# Reading a Helical Minibinder Against a Tumebacillus Histidine Kinase, One Substitution at a Time

The target is a histidine kinase from Tumebacillus, possibly just one domain of it.

Target sequence: MNSRFEFQFDERLGIQIPVQHHDWDEYTREEQEDVIHRWEAIRSRIPDRIKALEEIIEDRQLKISVEEDWDVVIALYEDVFTIASVINDLNNWMRLEPSTTYVEGHGLAEEHTSREKD

Starting design, a 65-residue minibinder: SGEEAAEAAKEARLRELKVEADYLLRRLDELWKAISSVEGLHREYEETLRAFNEVVQEMRRVNAQ

This is the structural model for those sequences.
């Protein structure tokens, strides 16, 4: 049953990531709505995950400030880089939607032509 | 001696790199906070992150000399 849209847990990111097996249009409306709702739930937790990672970075920076061994200092900087890279990737995922390619008429409304609200 | 001079030069370079690394980390924090309100700064964040890693990797090369 590899025809379904899947969510796979990514250990590095600490969240489930969508895996699209077919073009978006090949999914039923019911499947599309389920994916959208599930992804929104996952995306809503990303800010808290980023905040937790930011706290770890702050801890590492404090340790760097008092460390005298260059090997340890450099390892702490490398840890900070790794965590910051995870934060960046989480932000990129948070801004993506499963239906980005095919969502133009789905509640988004491309409001450019619906400016009568102006 | 030459070895003492080389070690002092290594220490001085590592201190310079640390100043750069700390500046880039402060800049990353500032950019991240701005990104939450303005999407246009994300490219600069990614470029700054890459530059930070380059400084850290140079620190490792110098320290291994």
């Amino acid at each position: 049953m590899n025809s379904r849209f899947e969510f796979q847990f990514d250990e590095r990111l600490g969240i489930q990531i969508p895996v699209q097996h077919h073009d978006w249009d090949e999914y039923t409306r019911e499947e599309q709505e389920d994916v959208i709702h599930r992804w929104e739930a996952i995306r809503s937790r990303i800010p808290d995950r980023i905040k937790a990672l930011e706290e770890i970075i702050e801890d590492r920076q404090l340790k760097i400030s008092v460390e005298e061994d260059w090997d340890v200092v450099i390892a702490l900087y490398e840890d900070v880089f790794t965590i910051a890279s995870v934060i960046n990737d989480l932000n990129n995922w948070m801004r993506l939607e499963p239906s980005t390619t095919y969502v133009e008429g789905h509640g988004l409304a491309e409001e450019h032509t619906s400016r009568e609200k102006d | 001696s030459g070895e003492e001079a080389a070690e002092a030069a290594k220490e001085a370079r590592l201190r310079e790199l640390k100043v750069e690394a700390d500046y880039l980390l402060r800049r990353l924090d500032e950019l991240w906070k701005a990104i939450s309100s303005v999407e246009g700064l994300h490219r600069e964040y990614e470029e700054t992150l890459r530059a930070f890693n380059e400084v850290v990797q140079e620190m490792r090369r110098v320290n291994a000399q």

Every structure and every outcome described here is computed; none has been measured in a laboratory.

1. The first variant carries F52L/Q57K. In the parent, here the starting design, F52 on the binder's second helix packs against the target's Y77 and F81, while Q57 only grazes E78. The variant is predicted to bind about as well as the parent, which stays in place. L52 keeps F81 but loses Y77, and K57 finds no lasting partner. Leucine is still greasy enough to sit against F81, which may be why so little changes.

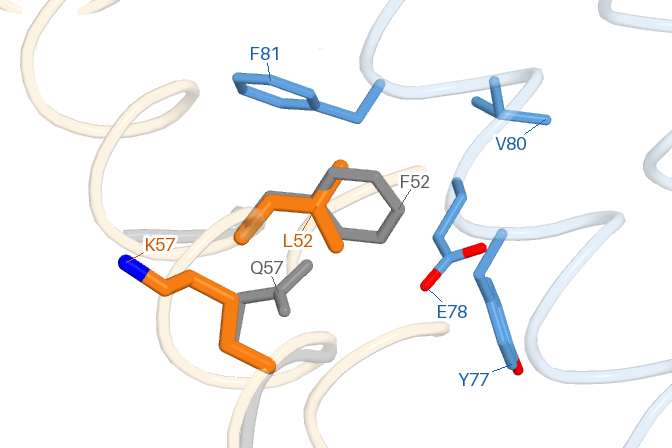
Close-up of F52L/Q57K, with the old side chains in gray, the new ones in orange and the target's Y77, E78, V80 and F81 in blue. Dashes in these pictures mark polar contacts in a single prediction; the text counts only contacts that most of the models share.

2. Next comes F52L/R60Y. The parent's R60, near the end of helix 2, lies against the target's I74 and forms a salt bridge with E78; F52 is as before. This variant is also predicted to bind about equally well, so the parent is kept. The binder shifts in the model, neither new side chain holds a steady contact, and H42, Y45 and E46 all let go of the target's N88. The contacts do not explain why the prediction holds level.

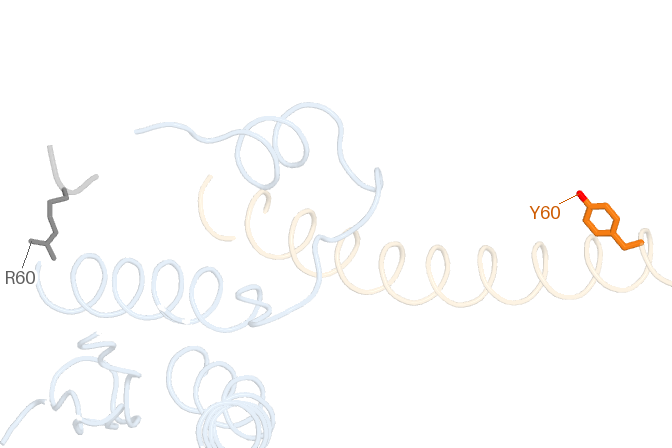
Close-up of R60Y, with the old binder laid onto the new pose and no target residue close enough to be drawn.

3. The third variant is D22F/Y45T. On helix 1, the parent's D22 hydrogen-bonds to the target's Y77; on helix 2, Y45 packs against N88. The pair is predicted to bind worse, and the parent stays. The model does not settle on a trustworthy pose, so new contacts cannot be read. One plausible factor is that phenylalanine has no polar group in its side chain to replace the aspartate's hydrogen bond, though the two substitutions cannot be separated.

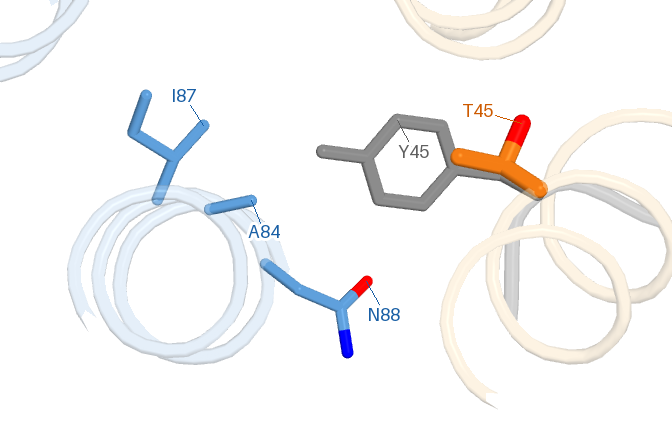
Close-up of Y45T, with the variant laid onto the earlier design's pose beside the target's A84, I87 and N88.

4. A21N/F52K changes both helices. The parent's small A21 rests on the target's Y77, and F52 covers Y77 and F81. The variant is predicted to bind worse and is set aside. Again the pose is too uncertain to interpret. Lysine at 52 would bring a charge to a greasy, aromatic patch, a likely penalty, but A21N may contribute as well.

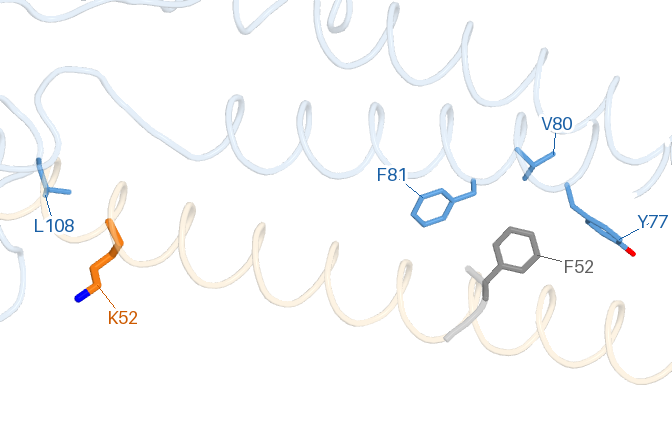
Close-up of F52K, with the variant laid onto the earlier design's pose and the target's Y77, V80, F81 and L108 drawn.

5. A21K/E46D returns to A21, which touches the target's Y77, and adds a change at E46, which hydrogen-bonds to N88. This variant, too, is predicted to bind worse, leaving the parent unchanged. No reliable pose emerges to show what the new residues do. Lysine is much larger than alanine and may not fit where A21 sat; the shorter aspartate could also matter, and nothing here tells them apart.

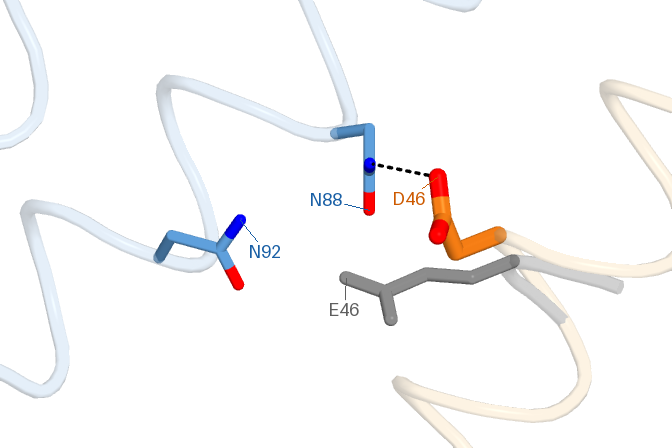
Close-up of E46D near the target's N88 and N92.

6. R60H is a single substitution, replacing the arginine that packs on the target's I74 and pairs with E78. It is predicted to bind about the same as the parent, which is retained. H60 still reaches both residues, now hydrogen-bonding to E78, although elsewhere E46 loses its bond to N88 and M59 its contact with W70. Histidine can probably stand in because it, too, offers a polar group to the glutamate.

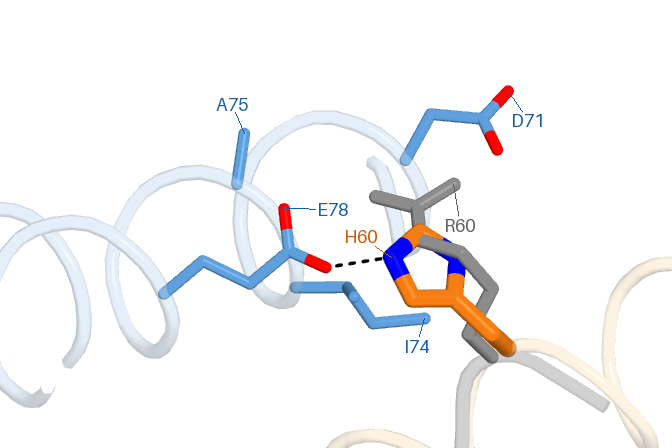
Close-up of R60H with the target's D71, I74, A75 and E78.

7. N53Q lengthens a side chain on helix 2 that packs against the target's F81. The prediction is essentially unchanged, and the parent remains. Q53 makes the same contact with F81. The two residues carry the same amide group and differ by one carbon, which fits the small effect.

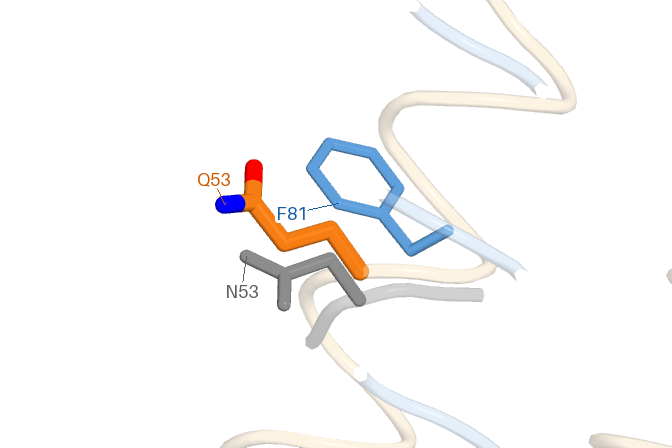
Close-up of N53Q against the target's F81.

8. K18D/L25Y alters two helix 1 positions. The parent's K18 lies along the target's W70 and Y77, while L25 fills in among Q61, Y77 and V80. The variant is predicted to bind worse, so neither substitution is kept. The modelled pose is not dependable enough to list contacts. K18D reverses a charge and shortens the side chain, while L25Y adds bulk; either might be responsible.

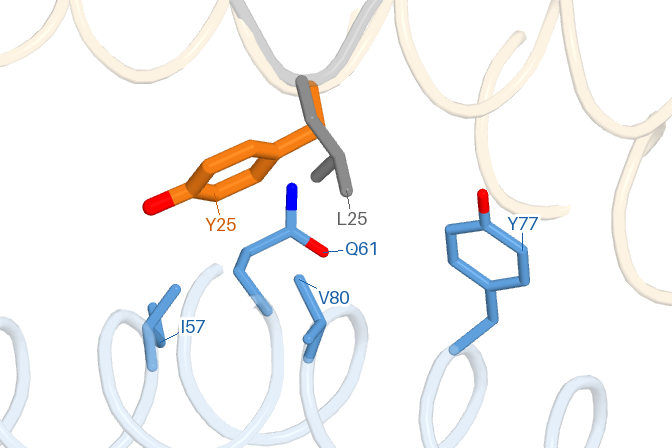
Close-up of L25Y with the target's I57, Q61, Y77 and V80.

9. R15K/K18R swaps one positively charged residue for another at each site. In the parent, R15 just brushes the target's W70, and K18 packs on W70 and Y77. The variant is predicted to bind about equally well, and the parent stays. K15 now packs on W70, and R18 adds V73 plus side-chain hydrogen bonds to the backbone of I64 and E67, while M59 loses W70. Keeping the positive charge at both sites may account for the level result, though the extra bonds bring no predicted gain.

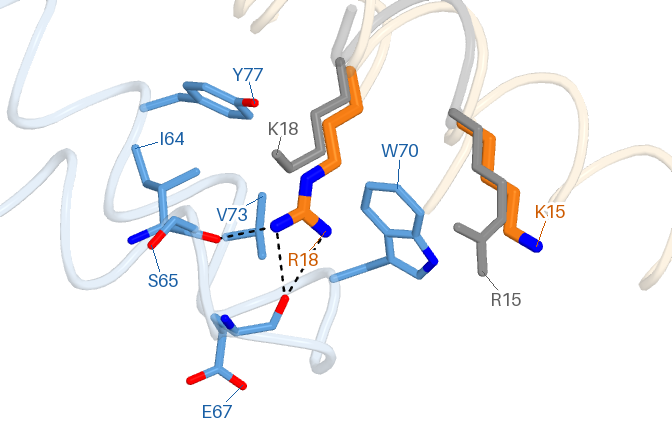
Close-up of K18R/R15K with the target's I64, S65, E67, W70, V73 and Y77.

10. V38E/H42L works near the turn between the helices. V38 has no steady contact, whereas H42 hydrogen-bonds to the target's N88 and N92. The variant is predicted to bind better and becomes the new parent, carrying both E38 and L42. L42 merely skims N88, N91, N92 and R95, E38 touches nothing consistently, and Y45 gains a hydrogen bond to the backbone of A84. Leucine may gain from being partly buried without needing polar partners, but the pair was never split.

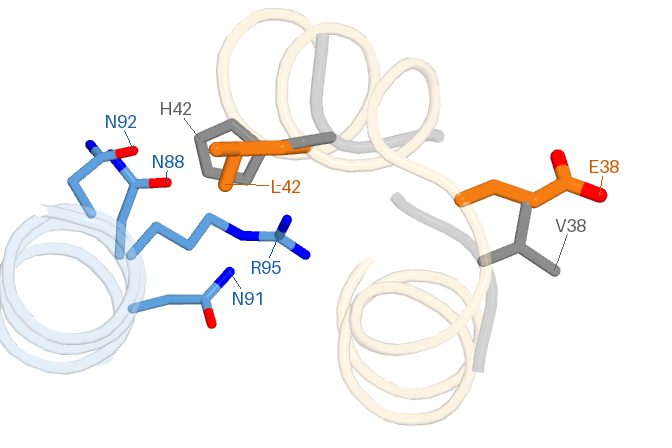
Close-up of H42L/V38E with the target's N88, N91, N92 and R95.

11. L14F enlarges a helix 1 side chain that packs on the target's W70. It is predicted to bind about as well as the parent, which is kept. F14 holds W70 and adds I74; K10 and N63 also reach W70, while E11 loses its hydrogen bond there and R15 and K18 lose their packing. The gains and losses around W70 may simply offset one another.

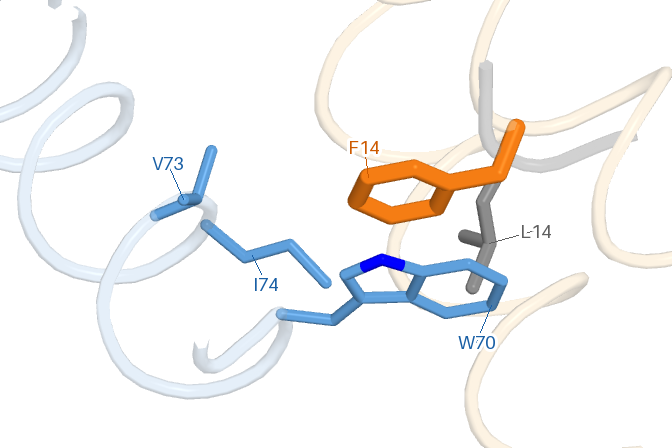
Close-up of L14F with the target's W70, V73 and I74.

12. N53Q/V56I pairs a familiar substitution with a new one. The parent's N53 packs on the target's F81, and V56 on Y77 and E78. This variant is predicted to bind better, so Q53 and I56 join the parent. Both new residues keep the old contacts; R60 gains a salt bridge with D71, and Q57 loses a hydrogen bond to E78. N53Q alone made little difference in the starting design, which hints that the slightly larger, greasier isoleucine helps, but V56I was not tried alone.

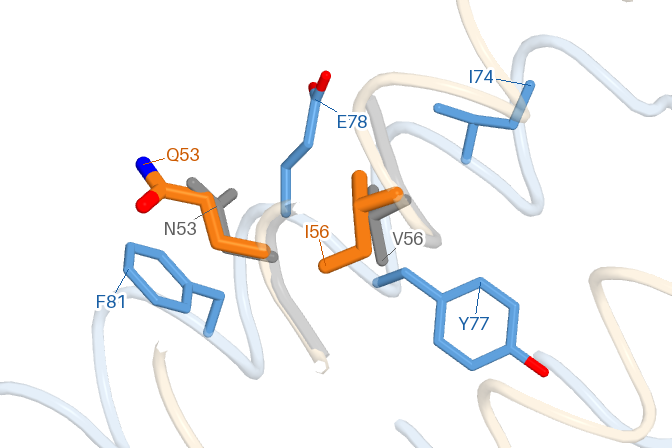
Close-up of V56I/N53Q with the target's I74, Y77, E78 and F81.

13. L14Y/F52H alters two residues in greasy surroundings: L14 on the target's W70, and F52 on Y77, V80 and F81. The variant is predicted to bind far worse, and the parent is untouched. Y14 keeps W70, but H52 retains only Y77, and both E11's hydrogen bond to W70 and the packing there by K18 and M59 disappear. Histidine is smaller and more polar than phenylalanine, a poor match for this patch, although L14Y may share the blame.

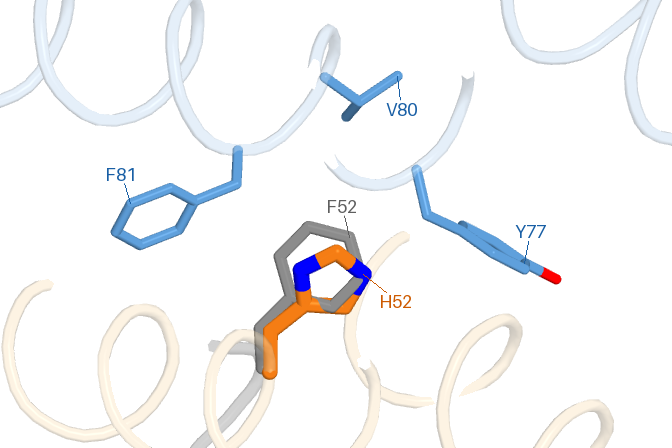
Close-up of F52H with the target's Y77, V80 and F81.

14. D22S replaces the aspartate that hydrogen-bonds to the target's Y77. Predicted binding stays about the same, so the parent does too. S22 preserves that hydrogen bond, while L25 trades its contact with Y77 for one with I57. A small polar group, charged or not, seems to suffice here.

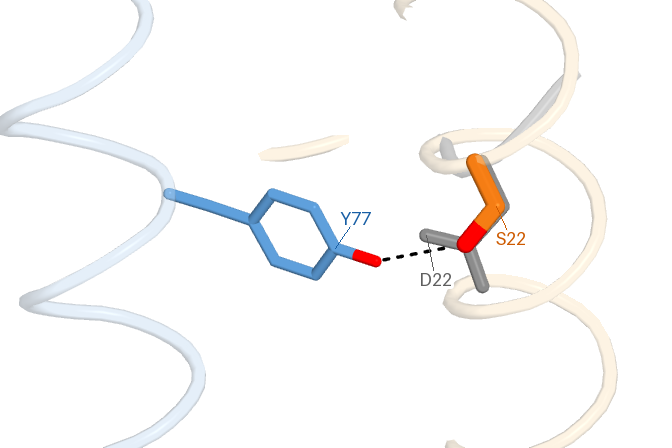
Close-up of D22S beside the target's Y77.

15. M59Y/R60E changes neighbors on helix 2. The parent's M59 packs on the target's W70, I74 and Y77; R60 forms salt bridges with D71 and E78 and packs on I74. The variant is predicted to bind far worse and is dropped. Its pose is not reliable enough to describe. R60E would place a negative charge near two target acids, a likely source of repulsion, but M59Y could also contribute.

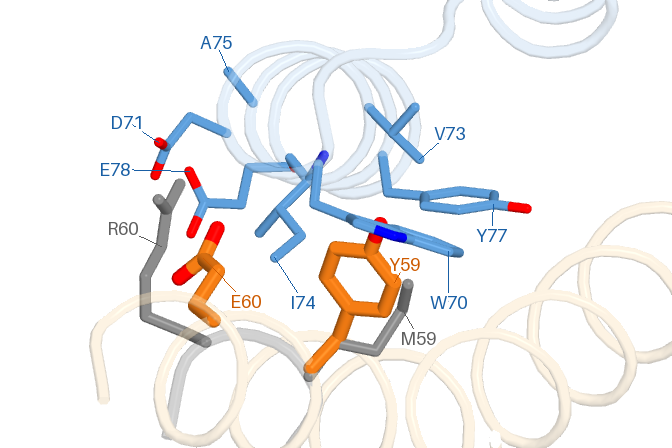
Close-up of M59Y/R60E, with the variant laid onto the earlier design's pose and the target's W70, D71, V73, I74, A75, Y77 and E78 drawn.

16. D22N/L49R combines the Y77-bonding aspartate with L49, which packs against the target's F81, A84 and S85. The prediction is far worse binding, and the parent stands. N22 keeps its hydrogen bond to Y77, but R49 holds only F81. A long, charged side chain probably suits this greasy contact poorly, though the substitutions were made together.

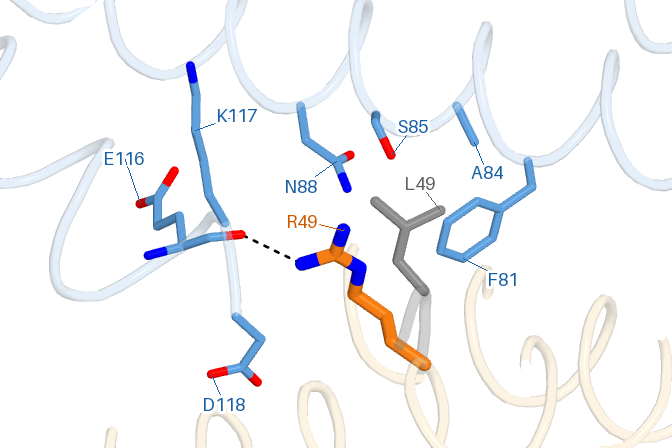
Close-up of L49R with the target's F81, A84, S85, N88, E116, K117 and D118.

17. S36T/F52W makes two side chains larger. S36 hardly meets the target's R95, while F52 packs on Y77, V80 and F81. The variant is predicted to bind worse and is not adopted. W52 keeps all three contacts, yet L25 loses Y77 and I56 loses E78, while T36 has no steady contact. Tryptophan's extra bulk may disturb its neighbors, but S36T is not ruled out.

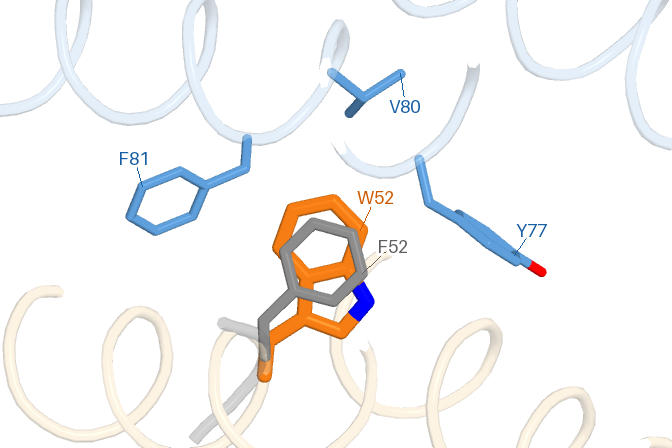
Close-up of F52W with the target's Y77, V80 and F81.

18. W32Q removes a large aromatic residue from helix 1, where it packs on the target's I50, E54 and I87. The variant is predicted to bind better, and Q32 enters the parent. Q32 still touches I50 and hydrogen-bonds to N91, while E39 now packs on R95. The match between glutamine's polar amide and N91 may outweigh the lost aromatic surface.

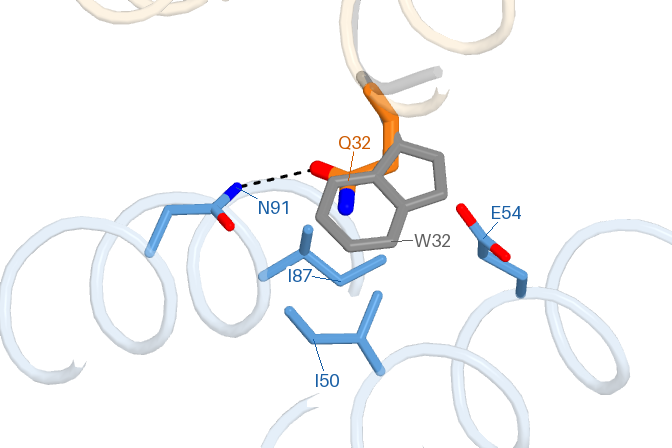
Close-up of W32Q with the target's I50, E54, I87 and N91.

19. F52L now appears by itself, replacing the phenylalanine that packs on the target's Y77, V80 and F81. It is predicted to bind worse, and the parent keeps F52. L52 holds only F81. The smaller, non-aromatic side chain probably covers too little of the patch, although F52L cost nothing in its two earlier pairings, both in the starting design.

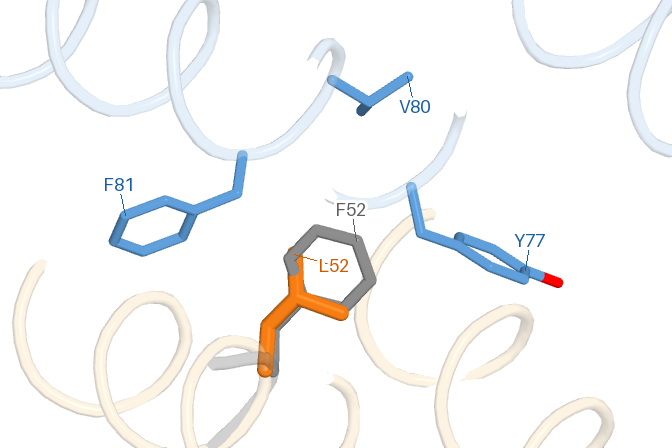
Close-up of F52L with the target's Y77, V80 and F81.

The best design is therefore the parent from variant 18, carrying W32Q, V38E, H42L, N53Q and V56I. It is predicted to bind far better than the starting design, with a confidently modelled interface.

Final design: SGEEAAEAAKEARLRELKVEADYLLRRLDELQKAISSEEGLLREYEETLRAFQEVIQEMRRVNAQ

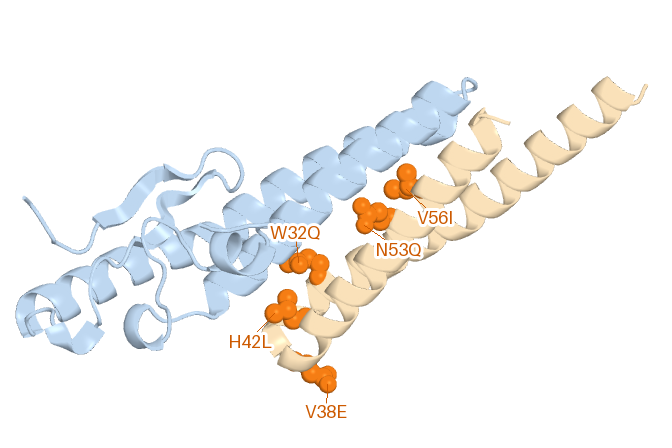
The whole final complex, with the target in pale blue, the binder in pale orange and the side chains that differ from the start as orange spheres.

What does this target want from a binder? Above all, the predictions favor a greasy strip facing W70, I74, Y77, V80 and F81, supplied by L14, L25, L49, F52, I56 and M59. Position 52 is the best tested: phenylalanine is the safest choice, since leucine alone is predicted to be worse in the later parent, and lysine, histidine and tryptophan all appear in weaker pairs. Position 14 tolerates leucine or phenylalanine. Arginine at 49 is best avoided, though that evidence comes from a pair.

Around the strip, polarity and charge need to match. Position 22 suits a small polar residue that can hydrogen-bond to Y77. Position 18 accepts lysine or arginine, while aspartate appears only in a weaker pair. At 60, arginine can pair with D71 and E78, and histidine is tolerated; glutamate there is a doubtful choice. Alanine at 21 looks prudent, as both larger, polar replacements came in weaker pairs.

Toward N88, N91, N92 and R95, bigger or more polar is not automatically better. Glutamine at 32 is favored over tryptophan, and leucine at 42 over histidine, the latter only in company with V38E. The broad lesson is to keep the greasy center well filled, place charges opposite their partners, and judge a side chain by its surroundings rather than by its number of contacts.